# A Nanobody Interface on an XRE Family Transcriptional Regulator

The surface covered by this nanobody lies on an XRE family transcriptional regulator from Coriobacteriia, possibly a single domain of the protein. It combines a helical face, where acidic side chains border a hydrophobic patch, with a loop and short strand near the C-terminus.

Target sequence: MAVTLGRNVKRLRERDRINKTCFAAMVGIGRPQLNKIEKGTANVRLSMVEELADALETTPEKLLFEQFDPTSIAIPRKAPDWQFDPYS

Starting nanobody: QVQLVESGGGLVQPGGSLRLSCVASGFKITFSKYVAMGWFRQAPGKEREGLSRIDGGDSGRTSYSDSVKGRFTISRDNAKNTVYLQMNSLKPEDTAVYYCARLKVARGGAIVYAYWGQGTQVTVSS

Computed backbone of the complex, before any changes:
């Protein structure tokens, strides 16, 4: 389960073209923790699996058990490294 | 596949009103708190300007730029998976291409990236 979770988190994060530093900040964890999660060596709480799934626009069940097809959830976009919030 | 289709643009006289629609498909606009919907515009020779945002998930919290606050209202119809921009008291400086955007946002609200629709032209002229 931890290896499948890690592979799916990495795959979906890379599909969105979000680097580890940015994604870790996005979900409120450290980059070292994200590294462990993606390697499949982290002891991940169920609440974190739910948070990761929400951020990756999927379900905890799919994240834990499914072999993701990246083309079924591809999002056409510009470079993922720009950020701004004109509304805050 | 994600798709955004804007409509409702056109020619309007100063002081007039228009209502823009954005129909989303390939995702539910309420599914994730990490996905918000927004309206942006770009006038010729200018940089793209953010106008309004409605947060994803159950929150539905709205925000506005100072340039449109009080004149423009963002709303959504979750059953139709559609976002609206009601534009009142239109001015010639509101002339631009208006874009619906799907916004991936961080936990603190910062935009990580945006997926844009094709845009709809709004022209405010006598």
């Amino acid at each position: 389960m931890a290896v499948t979770l890690g592979r799916n988190v990495k795959r979906l994060r890379e599909r969105d073209r979000i680097n580890k530093t940015c994604f870790a900040a996005m979900v409120g964890i450290g980059r070292p923790q994200l590294n462990k999660i993606e390697k499949g060596t982290a002891n991940v709480r169920l609440s974190m699996v739910e948070e990761l799934a929400d951020a990756l626009e999927t379900t905890p069940e799919k994240l834990l058990f499914e072999q993701f097809d990246p083309t079924s959830i591809a999002i056409p976009r510009k470079a993922p490294d720009w950020q701004f919030d004109p509304y805050s | 596949q994600v798709q955004l289709v804007e409509s409702g643009g056109g020619l309007v006289q100063p002081g007039g009103s228009l209502r823009l629609s954005c129909v989303a498909s390939g995702f539910k606009i309420t599914f994730s708190k990490y996905v918000a919907m927004g309206w942006f515009r770009q006038a010729p020779g200018k940089e793209r300007e953010g106008l309004s945002r409605i947060d994803g998930g159950d929150s539905g919290r709205t925000s506005y730029s100072d340039s449109v606050k009080g004149r423009f209202t963002i709303s959504r119809d979750n059953a139709k998976n559609t976002v609206y921009l009601q534009m009142n008291s239109l001015k010639p400086e509101d002339t631009a291409v208006y874009y619906c955007a799907r916004l991936k946002v961080a936990r603190g609200g910062a935009i990580v990236y945006a997926y844009w629709g094709q845009g709809t032209q709004v022209t405010v002229s006598s």

Numbering is sequential along each chain and follows no antibody scheme. All structures and binding effects described here are computed, not measured. Each mutant is made from, and compared with, the best design so far, called the working design.

## The helical face and its surroundings

Introduced into the working design, S32K produces a large predicted loss in binding. In CDR1, Ser32 rests against target Asp54 and hydrogen-bonds to its side chain and backbone. The mutant cannot be placed reliably on the target, which suggests that a long side chain does not fit here. Serine stays.

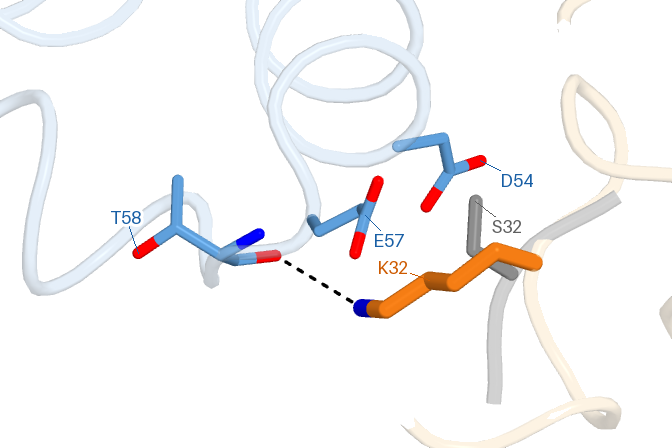
S32K beside target Asp54, Glu57 and Thr58, with the old side chain in gray, the new in orange and target residues in blue. The close-ups each come from a single predicted structure, whose polar contacts are dashed; the text goes by what most predictions agree on, which may be fewer bonds.

Applied to the working design, R107K favors binding in the model and is carried forward. Like arginine, this CDR3 lysine hydrogen-bonds to the backbone of target Met26 and Val27 and forms a salt bridge with Glu51, but it also packs against Glu51. Elsewhere, binder Arg53 loses contact with target Tyr87. A side chain without the broad guanidinium group may settle more easily here.

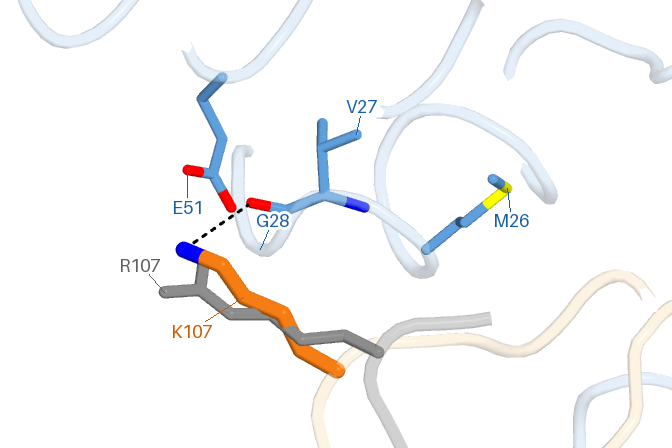
R107K with target Met26, Val27, Gly28 and Glu51.

Where K28S is made, predicted affinity is preserved. Neither side chain at this CDR1 position touches the target consistently, and the loss of packing between binder Lys107 and target Glu51 has no evident cost. Lys28 remains.

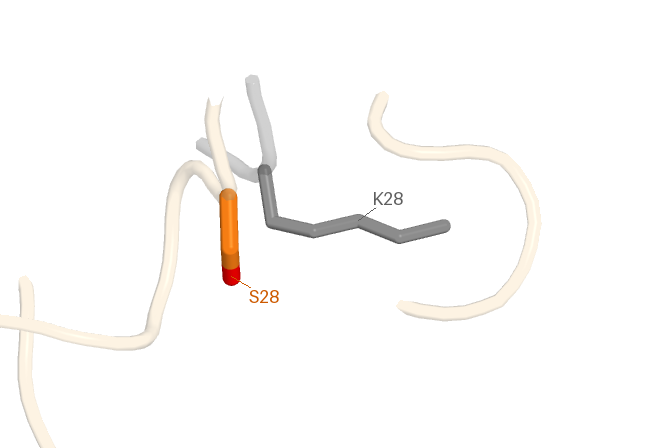
K28S, with no target residue near enough to be drawn.

For the I111M mutant, we would expect weaker binding than for the working design. In CDR3, Ile111 only grazes target Phe84, and methionine brushes Trp82 and Phe84 just as lightly, while binder Tyr115 gains contact with target Lys78. These contacts do not explain the loss, and isoleucine is retained.

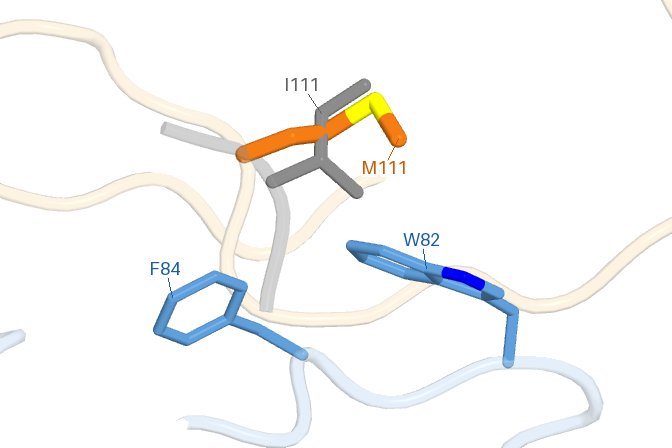
I111M with target Trp82 and Phe84.

With Y34K, the nanobody is predicted to grip the target better, and the substitution is kept. Tyr34 of CDR1 lies across target Met26, Val27, Glu51, Asp54 and Ala55, hydrogen-bonding to Glu51. Lysine preserves the hydrophobic contacts and forms salt bridges with Glu51 and Asp54, so a long, positive side chain appears to suit this acidic rim. CDR3 gains contacts with target Ala25 and Gly28, although binder Lys33 and Lys104 lose their respective salt bridges to Glu51 and Glu57.

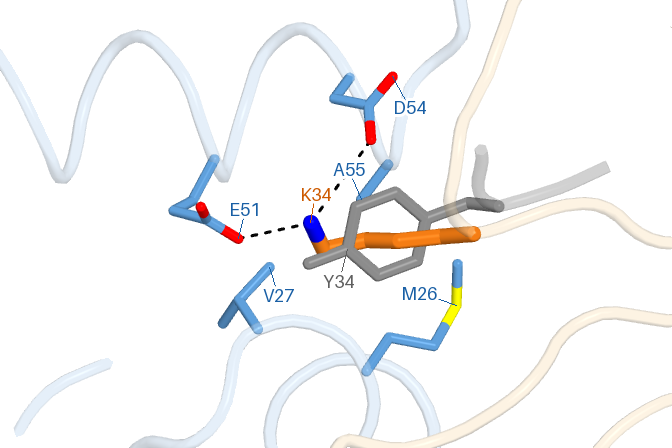
Y34K with target Met26, Val27, Glu51, Asp54 and Ala55.

## Around target Met26 and Asp54

V112I is predicted to be highly detrimental to binding. Val112 of CDR3 packs against target Cys22 and Phe84 and pairs with the Phe84 backbone. Isoleucine keeps that pairing but trades Phe84 packing for Met26, while binder Lys107 loses its packing against target Val27. The extra methyl group may crowd this junction of helix and strand, and valine stays.

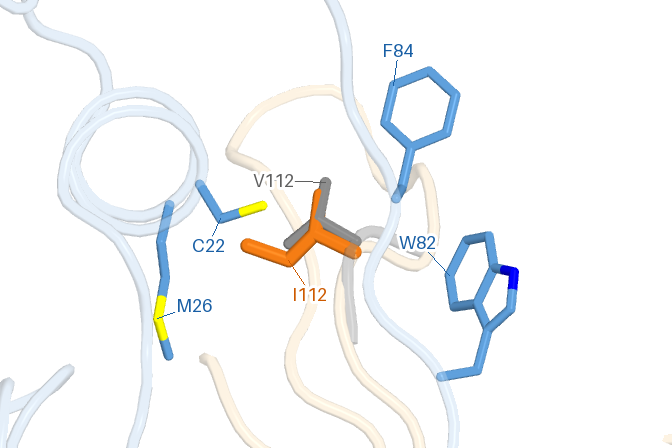
V112I with target Cys22, Met26, Trp82 and Phe84.

Introduced into the working design, V105W produces a large computed loss in binding and is discarded. Val105 of CDR3 makes only glancing contact with target Met26, yet the mutant has no dependable bound arrangement. The bulky indole may disturb the shape of the loop.

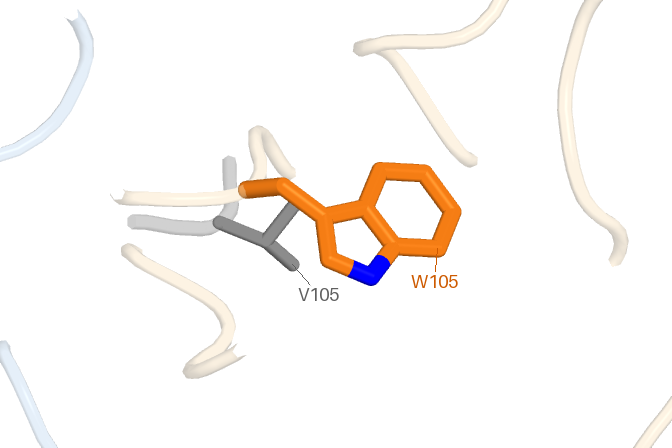
V105W, with no target residue close enough to appear.

Applied to the working design, S32R strongly disfavors modelled binding and is rejected. Arginine forms a salt bridge with target Asp54 but gives up serine's hydrogen bonds, and binder Phe31 and Lys34 lose contact with target Thr58 and Val27, respectively. Together with S32K, this suggests that complementary charge cannot compensate for excess length here.

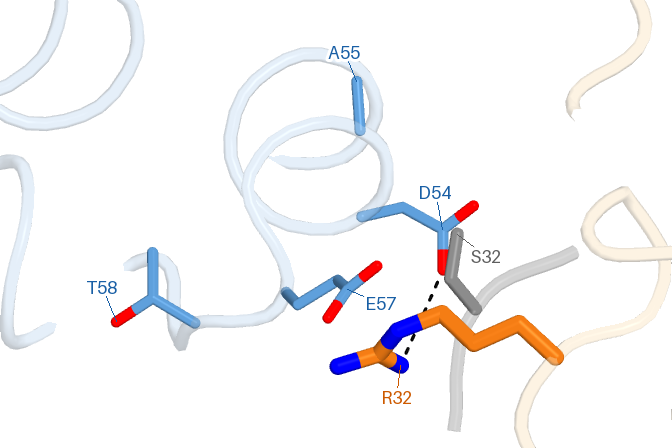
S32R with target Asp54, Ala55, Glu57 and Thr58.

## The target's loops and the periphery

Where Y113Q is made, predicted affinity climbs, and the mutant becomes the working design. Tyr113 of CDR3 rests on target Ile18 and Pro80. Glutamine keeps Pro80, exchanges Ile18 for Gln83 and hydrogen-bonds to the backbone of Asp16 and Arg17. Binder Tyr115 also gains a bond to the Asp16 backbone, and Val112 meets target Met26. An amide probably satisfies this exposed main chain better than an aromatic ring does.

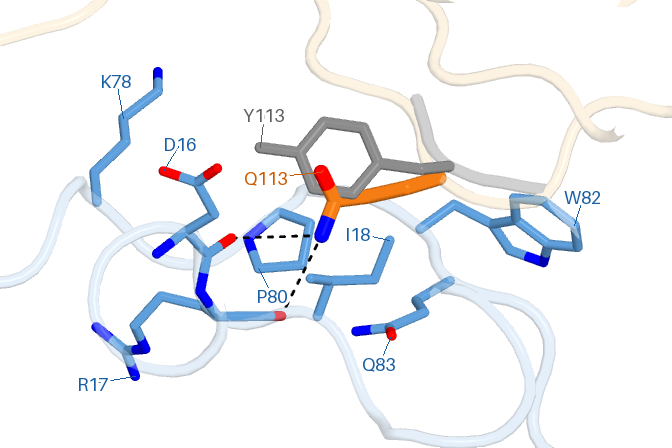
Y113Q with target Asp16, Arg17, Ile18, Pro80 and Gln83.

For the D58S mutant, we would expect binding on par with the working design. This CDR2 position has no lasting contact with the target as either residue. Binder Val35 gains contact with target Glu57 without evident benefit, and Asp58 stays.

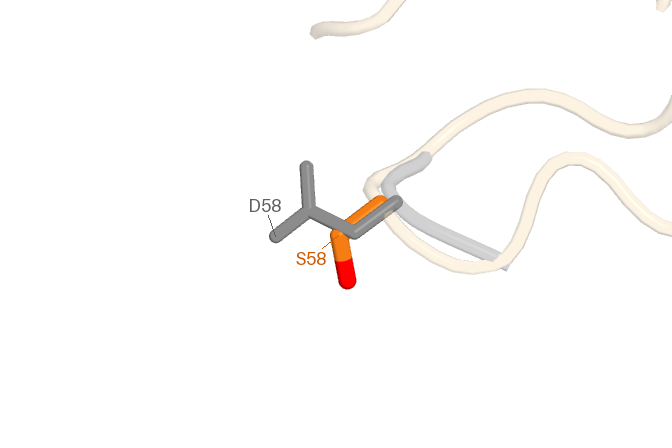
D58S, with no target residue within drawing range.

With K28T, the modelled grip on the target is about the same. Threonine, like lysine and serine, makes no stable contact from this position, which probably accounts for its tolerance. The substitution is not adopted.

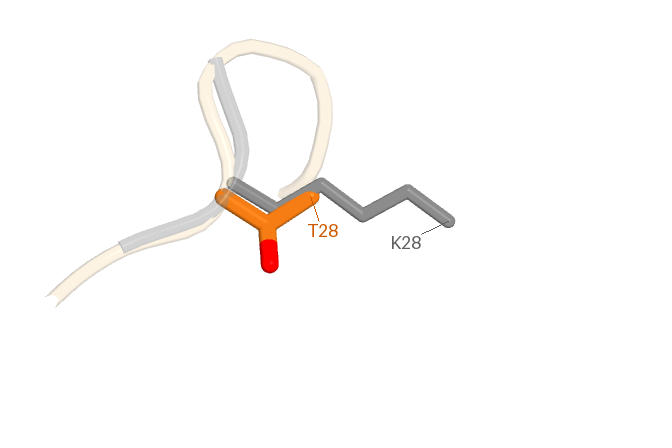
K28T, with no target residue near enough to be shown.

F31H is predicted to be neutral for binding. Either ring at this CDR1 position lies against target Glu57 and Thr58, suggesting that a flat side chain serves whether or not it is polar. Phenylalanine is retained.

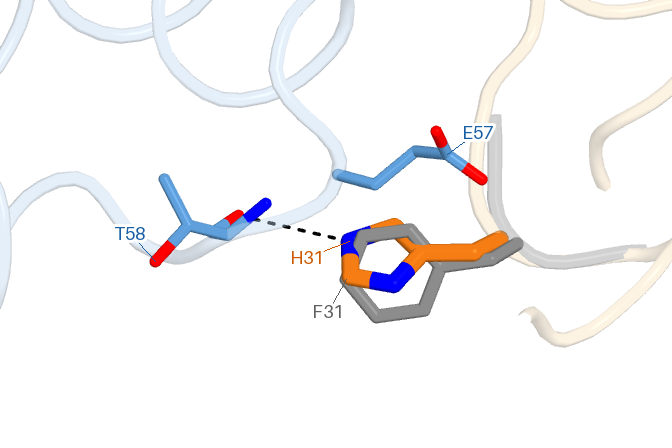
F31H with target Glu57 and Thr58.

## The C-terminal segment and the helical rim

Introduced into the working design, A114P produces a large predicted loss in binding. Ala114 of CDR3 makes main-chain hydrogen bonds with target Asp81 and Trp82 and packs against the tryptophan. Proline loses these interactions and only skims Gln83, while binder Gln1 releases the backbone of target Pro76 and Lys78. Lacking an amide hydrogen, proline probably cannot sustain the strand pairing. Alanine stays.

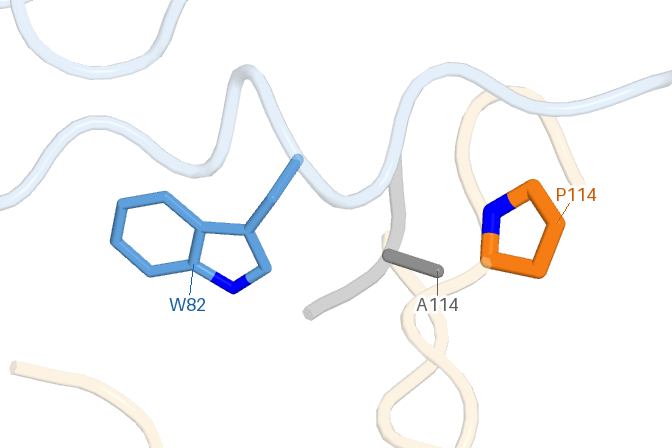
A114P with target Trp82.

Applied to the working design, K34R is binding-neutral in the model and is not adopted. Arginine still contacts target Met26 and Ala55 but lacks lysine's salt bridges to Glu51 and Asp54. Binder Lys33 now bridges to Glu51 and touches Asp54, so positive charge near this rim may matter more than any particular ion pair.

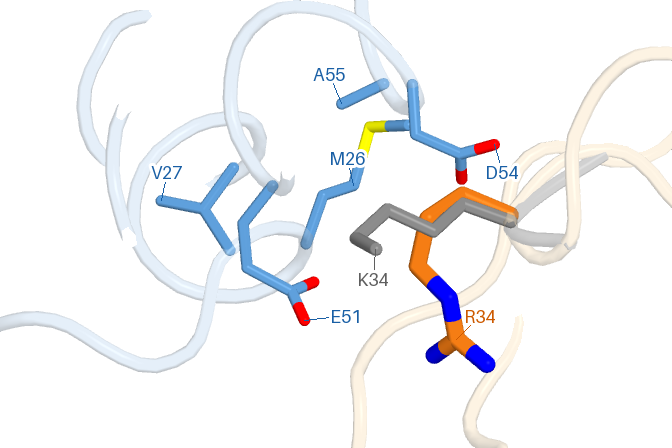
K34R with target Met26, Val27, Glu51, Asp54 and Ala55.

Where Y115P is made, computed affinity falls steeply. Tyr115 of CDR3 lies along target Lys78, Ala79 and Pro80 and hydrogen-bonds to the backbone of Asp16 and Lys78. The mutant yields no trustworthy complex and is set aside. Proline may distort the main chain next to the pairing made by binder Ala114.

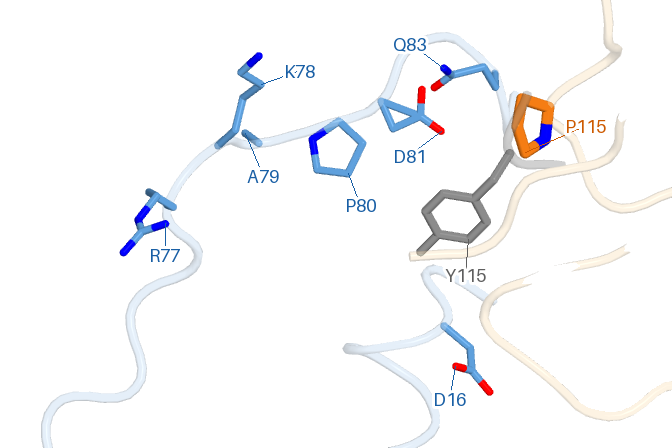
Y115P with target Asp16, Lys78, Ala79 and Pro80.

For the K107L mutant, we would expect binding to match the working design. By this stage Lys107 pairs with the backbone of target Ala25 and packs against Val27 and Gly28, all of which leucine reproduces. The charge therefore seems dispensable, although lysine is kept.

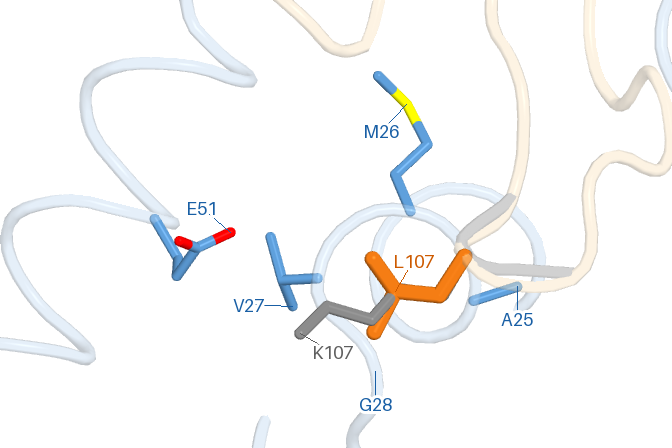
K107L with target Ala25, Met26, Val27, Gly28 and Glu51.

With Y115N, the nanobody is predicted to hold the target about as well as before. Asparagine replaces tyrosine's contacts with a hydrogen bond to the backbone of target Ala79. Binder Gln113 gains a bond to target Gln83, while Gln1 loses its bonds to the target loop. Tyrosine stays, but the result suggests that Y115P suffers from backbone constraint more than from loss of the aromatic ring.

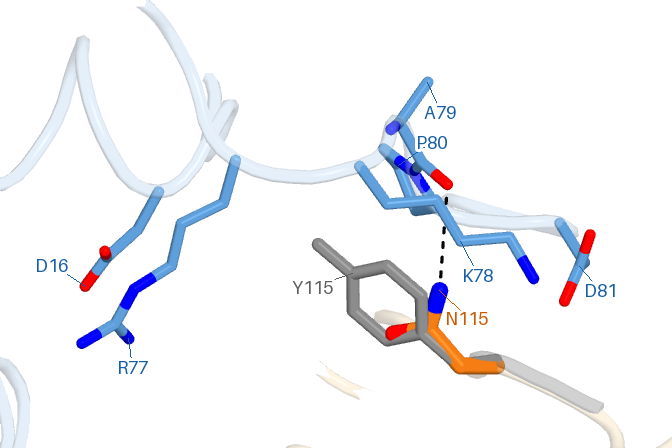
Y115N with target Asp16, Lys78, Ala79 and Pro80.

## The interface as a whole

The best design is Y34K/R107K/Y113Q. It is predicted to bind far better than the starting nanobody, with moderate confidence in the modelled interface.

Final sequence: QVQLVESGGGLVQPGGSLRLSCVASGFKITFSKKVAMGWFRQAPGKEREGLSRIDGGDSGRTSYSDSVKGRFTISRDNAKNTVYLQMNSLKPEDTAVYYCARLKVAKGGAIVQAYWGQGTQVTVSS

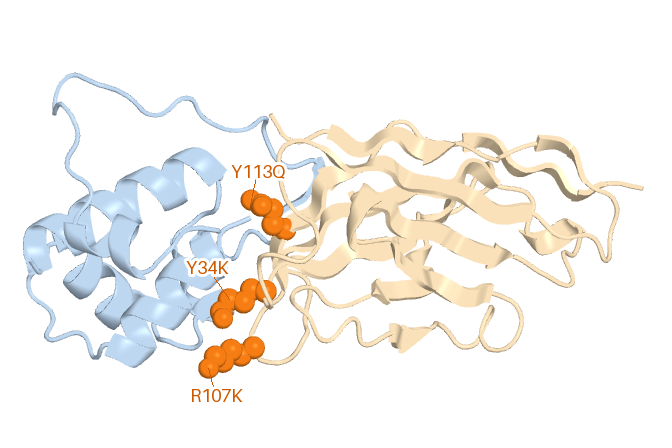
The final complex, with the target in pale blue, the nanobody in pale orange and the Y34K/R107K/Y113Q side chains as orange spheres.

The predictions favor an interface carried by CDR1 and CDR3. Against the target's acidic helix, they prefer a small hydrogen-bonding residue at binder position 32 and lysine or arginine at 34. In CDR3, they favor lysine or leucine at 107, a compact valine at 112, glutamine at 113 to engage exposed target backbone, and alanine at 114, whose main chain pairs with the target strand. Isoleucine is preferred to methionine at 111.

Binder positions 28, 31 and 58 tolerate the substitutions tried, and 115 accepts asparagine as well as tyrosine. The predictions argue most strongly against long basic side chains at 32, added bulk at 105 or 112, and proline at 114 or 115.